Target, a Rha family transcriptional regulator from Enterobacteriaceae (possibly a single domain of it): MMLSTEIRMTSSEIAELTGKKHKNVIADCRTVFEALNLQSADFSADYIDAQKEFILDRDLTMTLVMGYSIPLRHRVARRLRELESLRGAMGMRVFEEVAA

Starting antibody Fv: VH: QVQLVQSGGEVKKPGASVKVSCKASGYTFTRYYISWVRQAPGQGLEWMGWIFGGNGATNYEQKFQGRVTMTTDTSTGTAYMELRSLTSDDTAVYYCARENLFRKGTDTIDGMDVWGQGTTVTVSS VL: DIQLTQSPDSLAVSLGERATINCKSSQSLLDSFEDGNYLAWYQQKPGQPPKLLIYWASTRASGVPDRFSGSGSGTDFTLTISSLQAEDVAVYYCQQDLTEPTTFGGGTKVDIK

Predicted starting complex, target first:
Amino acid sequence: MMLSTEIRMTSSEIAELTGKKHKNVIADCRTVFEALNLQSADFSADYIDAQKEFILDRDLTMTLVMGYSIPLRHRVARRLRELESLRGAMGMRVFEEVAA
Amino acid sequence: QVQLVQSGGEVKKPGASVKVSCKASGYTFTRYYISWVRQAPGQGLEWMGWIFGGNGATNYEQKFQGRVTMTTDTSTGTAYMELRSLTSDDTAVYYCARENLFRKGTDTIDGMDVWGQGTTVTVSS
Amino acid sequence: DIQLTQSPDSLAVSLGERATINCKSSQSLLDSFEDGNYLAWYQQKPGQPPKLLIYWASTRASGVPDRFSGSGSGTDFTLTISSLQAEDVAVYYCQQDLTEPTTFGGGTKVDIK
Repeated sequence: MMLSTEIRMTSSEIAELTGKKHKNVIADCRTVFEALNLQSADFSADYIDAQKEFILDRDLTMTLVMGYSIPLRHRVARRLRELESLRGAMGMRVFEEVAA
Repeated sequence: QVQLVQSGGEVKKPGASVKVSCKASGYTFTRYYISWVRQAPGQGLEWMGWIFGGNGATNYEQKFQGRVTMTTDTSTGTAYMELRSLTSDDTAVYYCARENLFRKGTDTIDGMDVWGQGTTVTVSS
Repeated sequence: DIQLTQSPDSLAVSLGERATINCKSSQSLLDSFEDGNYLAWYQQKPGQPPKLLIYWASTRASGVPDRFSGSGSGTDFTLTISSLQAEDVAVYYCQQDLTEPTTFGGGTKVDIK
């Protein structure tokens, strides 16, 4: 059995990392979704009494931030690398547990 | 007490520059935006741009691109707006106003919830 | 850019009577993601900075009296002062913040008749 833990970032995390207003990150996401013929609803996370956000996989996050300035793009890319390292460690633990 | 206190009024000649300060207190400066809004005598409100307190990211209204520079000093919680190449059309009261990073959440207000007292800039020959 | 048109330009209302101010947007201000209208109302008295009254079209800011209410959706919005008081003499502005540049209406001056 193979564990798949997709790397994800939220529009809220991207806003905090970049300093872009969350509404503008949302608009940027919509532009990406439209260009790729994707449905925004497939990426929405809705909460009661909290900020709605998009949840993006690695490829969409990188597509989004390629249009950002070099410092902001680097900040997001570095965070993605950190998350990938965590996933690798988590995956190895689960794989060892299953193989045992 | 959340408060924005601006520098005093200035009289300038055409072609000069002006730099207005906006000192924030009573909140975490690095978590909010400062927008700059001006108002010519007897006129309405005109948005100029914003700067993020956390990292100095800016967004300028197209009309002011190339003439405006917004900066922050996070150690003092102060935002600055510099407008260059002044003309008489730049005579106005200049306001700073706080805006939230998010639109929703605990204690989140969507809008310019706190304003500075305004800085009058007069451009005359 | 989104344009906001306020009407009337000025309004004279007797003390204790209802004042109604309209704001019309060139585009819908309803954001389907948040399911809300990104419209705010400000009050500005002479010599003072603007003061936030209403955000999200209808949410009253802290400390704003109950006589102020906002309504509307999409392109048509209304600020209502249910019983005008002397201290409500001011210019009122609507503002959209759905898209940048954020824009303001031209203002509505409210006076006592």

The site comprised a helical stretch from S12 to T18, a loop from G19 to K21, a helix carrying H22, K23 and R30, and the segment from Q51 to F54. Antibody residues are marked heavy-chain or light-chain and numbered sequentially along each chain; unmarked residues are the target's. Every structure and binding outcome here was computed, not measured. Each mutant was compared with its parent, the best design up to that point.

## Mutant 1

This mutant combined heavy-chain F52T and E99Q with light-chain E34L. The original residues had, respectively, packed on G19, formed a salt bridge with K21, and contacted Q51 and K52.

Predicted affinity fell sharply, and no reliable pose emerged. Losing the salt bridge may have mattered, but the three effects could not be separated.

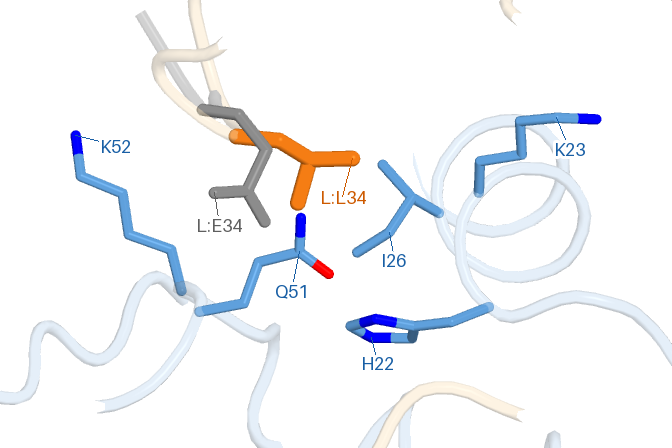
Light-chain E34L near H22, K23, Q51 and K52, with the old side chain gray, the new one orange and target residues blue. In every panel, a dashed line is a polar contact in that particular model; the text goes by what most predictions agree on, which may be fewer bonds.

## Mutant 2

Heavy-chain N55T and L101M accompanied light-chain E34F. The asparagine had hydrogen-bonded to the T18 backbone, the leucine had packed on A15 and E16, and the glutamate had contacted Q51 and K52.

The prediction was better, making this the parent. The threonine only grazed the target, the methionine also reached G19, and the phenylalanine lay against H22, K23 and I26. Light-chain E100 gained a salt bridge with K21. Added nonpolar packing plausibly helped, though no single mutation could be credited.

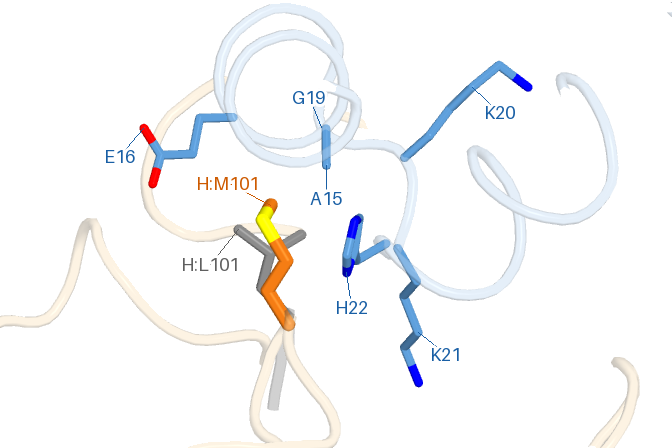
Heavy-chain L101M beside A15, E16, G19 and H22.

## Mutant 3

Heavy-chain F102Q replaced a ring packed against S12, E16, H22 and Q51. Light-chain D31E lengthened an acid that had only brushed R30.

The mutant was predicted to rank below its parent. The glutamate paired with R30, but the glutamine retained only Q51, and heavy-chain M101 lost its backbone hydrogen bond to H22. The lost packing probably outweighed the new charge pair.

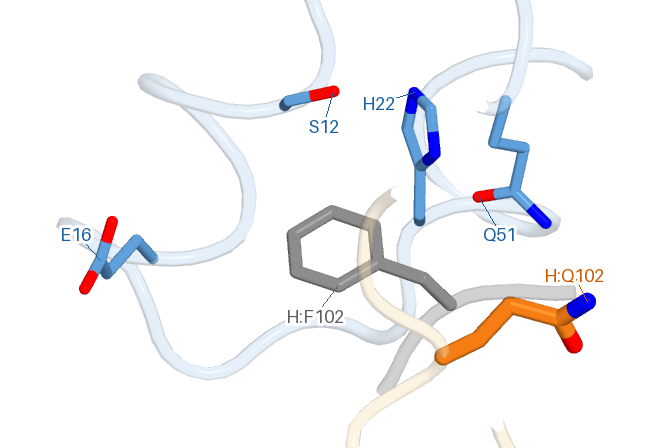
Heavy-chain F102Q among S12, E16, H22 and Q51.

## Mutant 4

Heavy-chain F52Y altered the ring on G19. Heavy-chain R103I replaced an arginine that lay against K23 and hydrogen-bonded through its backbone to Q51.

The model gave tighter binding, and both mutations were carried forward. The tyrosine stayed on G19, the isoleucine made little contact, and light-chain Y38 now packed on K23. Relief of the repulsion between arginine and lysine was a likely, though unisolated, cause.

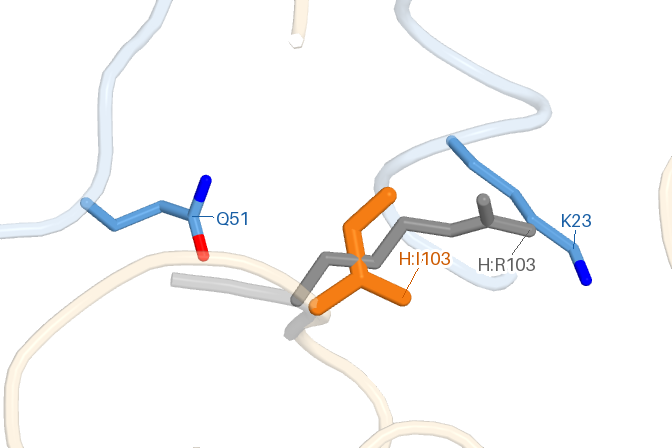
Heavy-chain R103I near K23 and Q51.

## Mutant 5

Heavy-chain Y33S shortened a CDR-H1 residue that had packed on K21 and hydrogen-bonded to the backbone of G19, K20 and K21.

Predicted binding worsened greatly. Serine scarcely reached G19, and heavy-chain M101 lost its packing on A15 and E16. The tyrosine's reach apparently secured the target loop and helped seat CDR-H3.

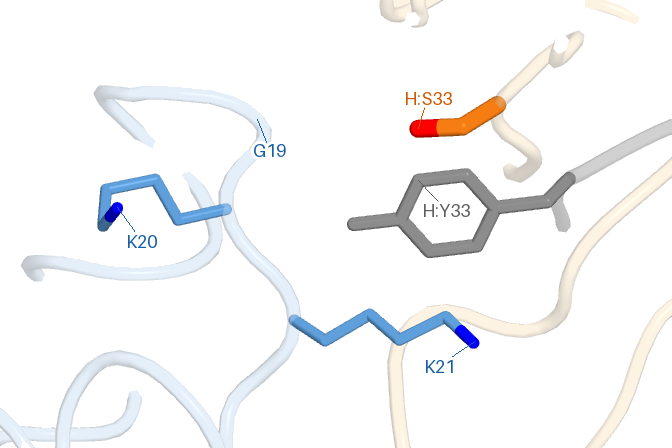
Heavy-chain Y33S beside G19, K20 and K21.

## Mutant 6

Heavy-chain R31Y and F102Y accompanied light-chain F33Y. The arginine had no steady contact, the heavy-chain ring occupied its patch by H22, and the light-chain ring packed on I26 and K52 through F54.

Computed affinity dropped steeply, with no dependable pose. Hydroxyls may have suited the two packed positions poorly, but there were no contacts to confirm this.

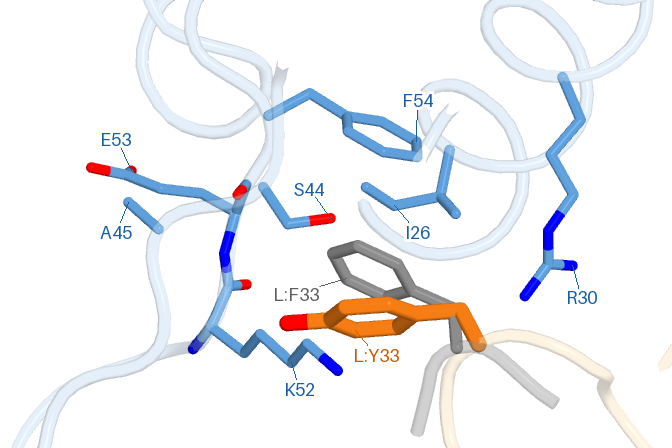
Light-chain F33Y, overlaid on the parent's pose, near I26, K52, E53 and F54.

## Mutant 7

Heavy-chain F102Y, at the ring contacting S12, E16, H22 and Q51, was paired with light-chain L98Y, where leucine had grazed K23.

The computed result was worse. The heavy-chain tyrosine kept all four partners and added a hydrogen bond to E16, while the light-chain tyrosine still only grazed K23. These contacts did not explain the decline.

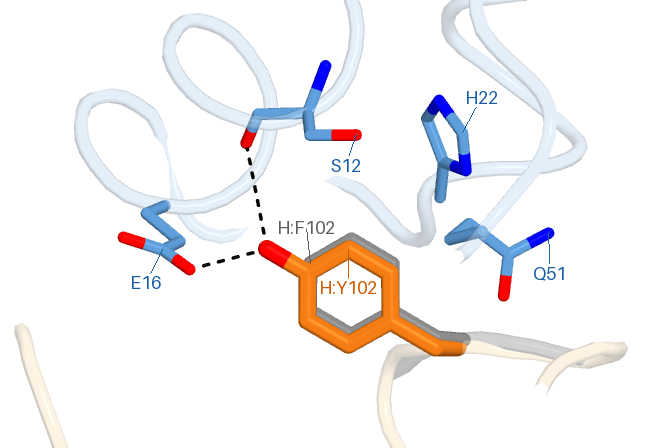
Heavy-chain F102Y among S12, E16, H22 and Q51.

## Mutant 8

Light-chain D31P replaced a CDR-L1 aspartate that formed a salt bridge with R30 in this parent.

The prediction placed it far below the parent and yielded no trustworthy pose. Proline removed the charge and restricts the backbone, and either could have been responsible.

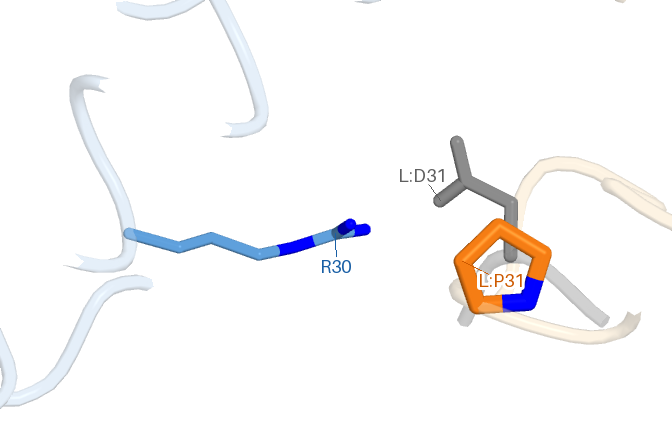
Light-chain D31P near R30, overlaid on the parent's pose.

## Mutant 9

Heavy-chain F102Y, at the same ring by H22, came with light-chain F34K and E100L. The light-chain phenylalanine had packed on H22, K23 and I26, and the glutamate had lightly touched K21 and N24.

Much looser binding was predicted, and the pose was uncertain. Adding a lysine and removing an acid may have been unfavorable against this lysine-rich surface, though individual effects remained unknown.

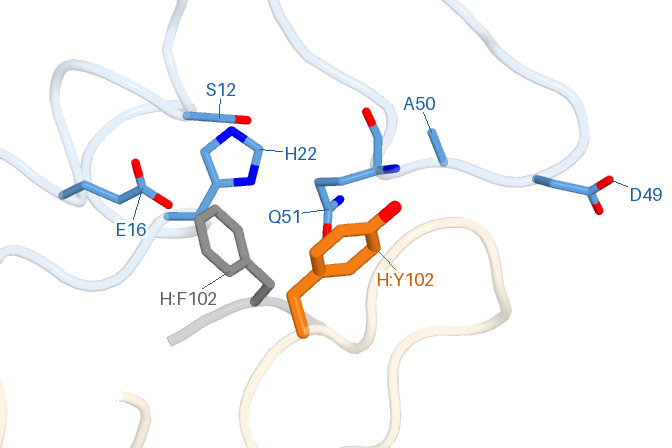
Heavy-chain F102Y, overlaid on the parent's pose, near S12, E16, H22 and Q51.

## Mutant 10

Heavy-chain W50G removed a large CDR-H2 side chain that had packed on K21.

Predicted binding improved, and this became the parent. Glycine made no steady contact, but its neighbors rearranged. Heavy-chain T55 hydrogen-bonded to the E16 backbone, the heavy-chain T58 backbone bonded to R75, and heavy-chain N59 packed on G19. Heavy-chain Y52 moved from G19 to E16, and heavy-chain Y33 gave up its hydrogen bonds to K20 and K21. Removing bulk seemingly let CDR-H2 settle more favorably.

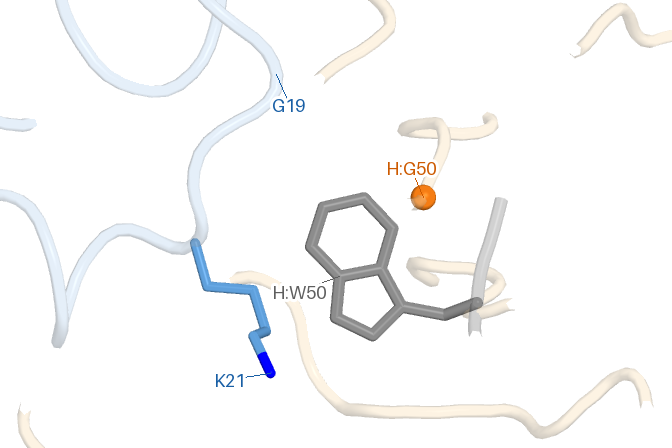
Heavy-chain W50G near G19 and K21.

## Mutant 11

Heavy-chain Y52W enlarged the ring on E16, while heavy-chain F102E replaced the ring against S12, E16, H22 and Q51.

Modelled affinity diminished greatly. Tryptophan packed on G19, glutamate found no steady partner, and heavy-chain T55 lost its hydrogen bond. An acid probably fitted poorly beside E16, although the tryptophan may have contributed.

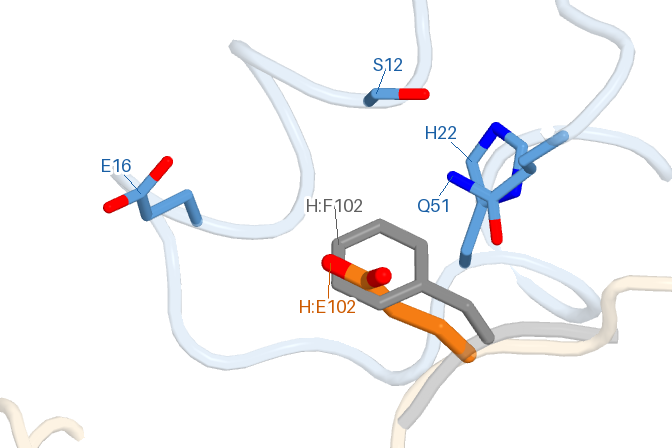
Heavy-chain F102E among S12, E16, H22 and Q51.

## Mutant 12

Heavy-chain M101S shortened a side chain packed on A15 and K21. Light-chain S32E changed a serine at the fringe of R30.

The prediction was far worse. The new serine kept only the backbone hydrogen bond to H22, while the glutamate formed a salt bridge with R30. As in mutant 3, a charge pair apparently failed to offset lost packing.

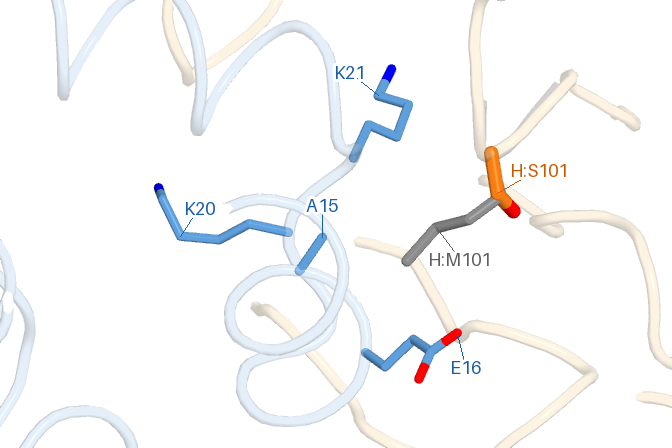
Heavy-chain M101S near A15, E16, K20 and K21.

## Mutant 13

Heavy-chain M101K and F102L changed the CDR-H3 pair covering S12, A15, E16, K21, H22 and Q51. Light-chain S32R replaced the serine grazing R30.

The mutant was expected to rank well below its parent. Lysine paired with E16 but lost the methionine's contacts, leucine kept only Q51, and arginine hardly touched R30. Reduced packing was again a plausible cause.

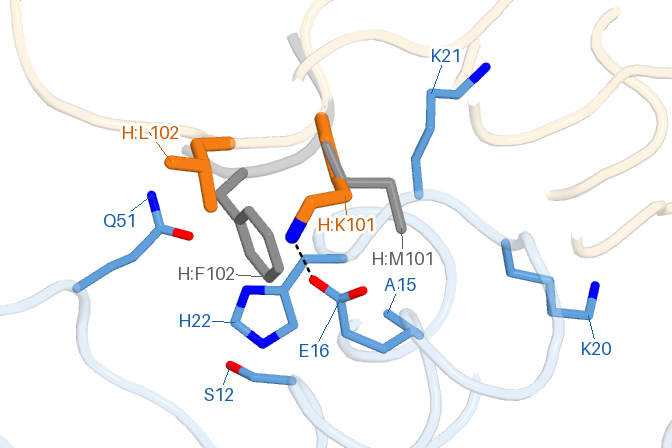
Heavy-chain M101K and F102L near S12, A15, E16, K21, H22 and Q51.

## Mutant 14

Heavy-chain F102L was tested alone, at the ring contacting S12, E16, H22 and Q51.

The model gave much weaker binding. Of those four partners, leucine retained only H22. Hydrophobicity alone seemed insufficient without the broad, flat ring.

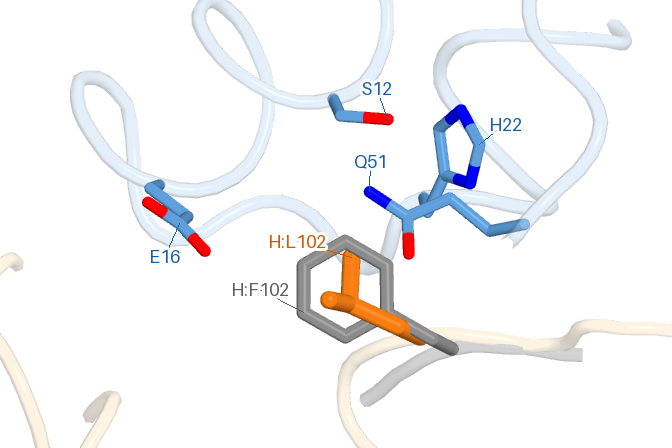
Heavy-chain F102L among S12, E16, H22 and Q51.

## Mutant 15

Light-chain F33Y and F34Q changed adjacent CDR-L1 rings. The first had packed on I26 and K52 through F54, and the second now only skimmed I26 and K52.

Predicted binding worsened. Neither replacement held a steady contact, and heavy-chain I103 lost K23. The more polar pair may have dislodged the loop from its patch.

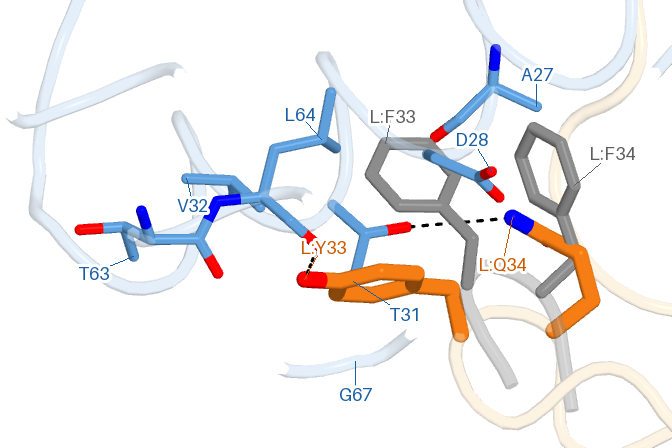
Light-chain F33Y and F34Q, with the parent overlaid on the new pose, near A27, D28, T31, V32, T63, L64 and G67.

## Mutant 16

Heavy-chain F102G removed the side chain lying against S12, E16, H22 and Q51.

Computed affinity fell substantially. Glycine made only a backbone hydrogen bond to H22, and heavy-chain Y33, T58 and N59 each lost a contact. The ring therefore appeared to help position the wider interface.

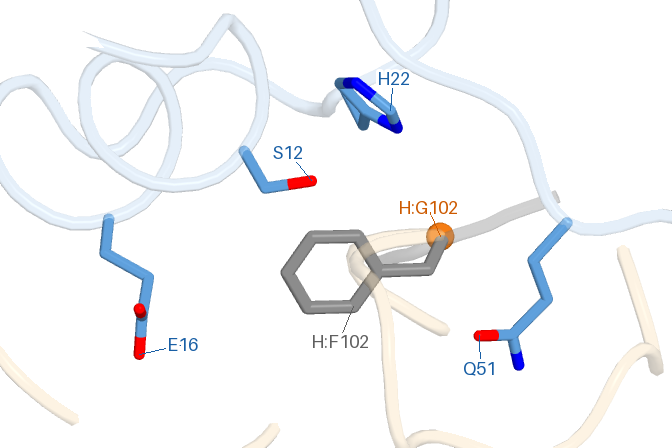
Heavy-chain F102G among S12, E16, H22 and Q51.

## What the predictions favored

The best design was mutant 10, carrying heavy-chain W50G, F52Y, N55T, L101M and R103I with light-chain E34F. It had a confidently modelled interface and was predicted to bind far better than the starting antibody.

Final sequence: VH: QVQLVQSGGEVKKPGASVKVSCKASGYTFTRYYISWVRQAPGQGLEWMGGIYGGTGATNYEQKFQGRVTMTTDTSTGTAYMELRSLTSDDTAVYYCARENMFIKGTDTIDGMDVWGQGTTVTVSS VL: DIQLTQSPDSLAVSLGERATINCKSSQSLLDSFFDGNYLAWYQQKPGQPPKLLIYWASTRASGVPDRFSGSGSGTDFTLTISSLQAEDVAVYYCQQDLTEPTTFGGGTKVDIK

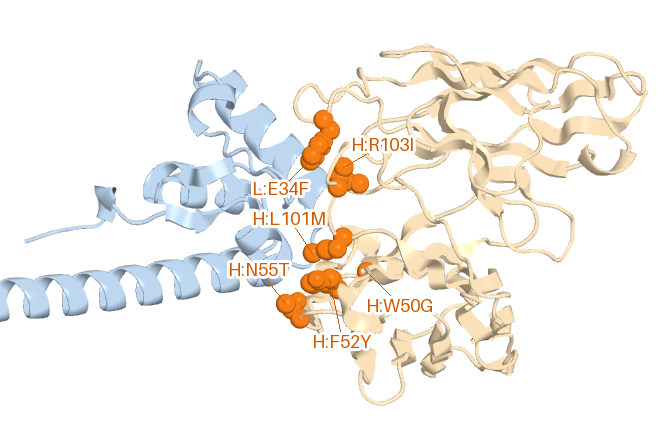
The final complex, with the target pale blue, the antibody pale orange and side chains differing from the start shown as orange spheres.

The predictions most clearly favored phenylalanine at heavy-chain 102, across S12, E16, H22 and Q51, and tyrosine at heavy-chain 33, against the G19 loop, with room left at heavy-chain 50. Combined mutants also supported a long nonpolar side chain at heavy-chain 101 and phenylalanine at light-chain 33.

Acids complemented the target's basic residues: heavy-chain E99 met K21, heavy-chain D110 met K23, and light-chain D31, D97 and E100 met R30, K21 and K23, and K20, respectively. The predictions argued against shrinking the key rings, placing proline at light-chain 31 or trading packing for a salt bridge, and more tentatively against positive charge near K23.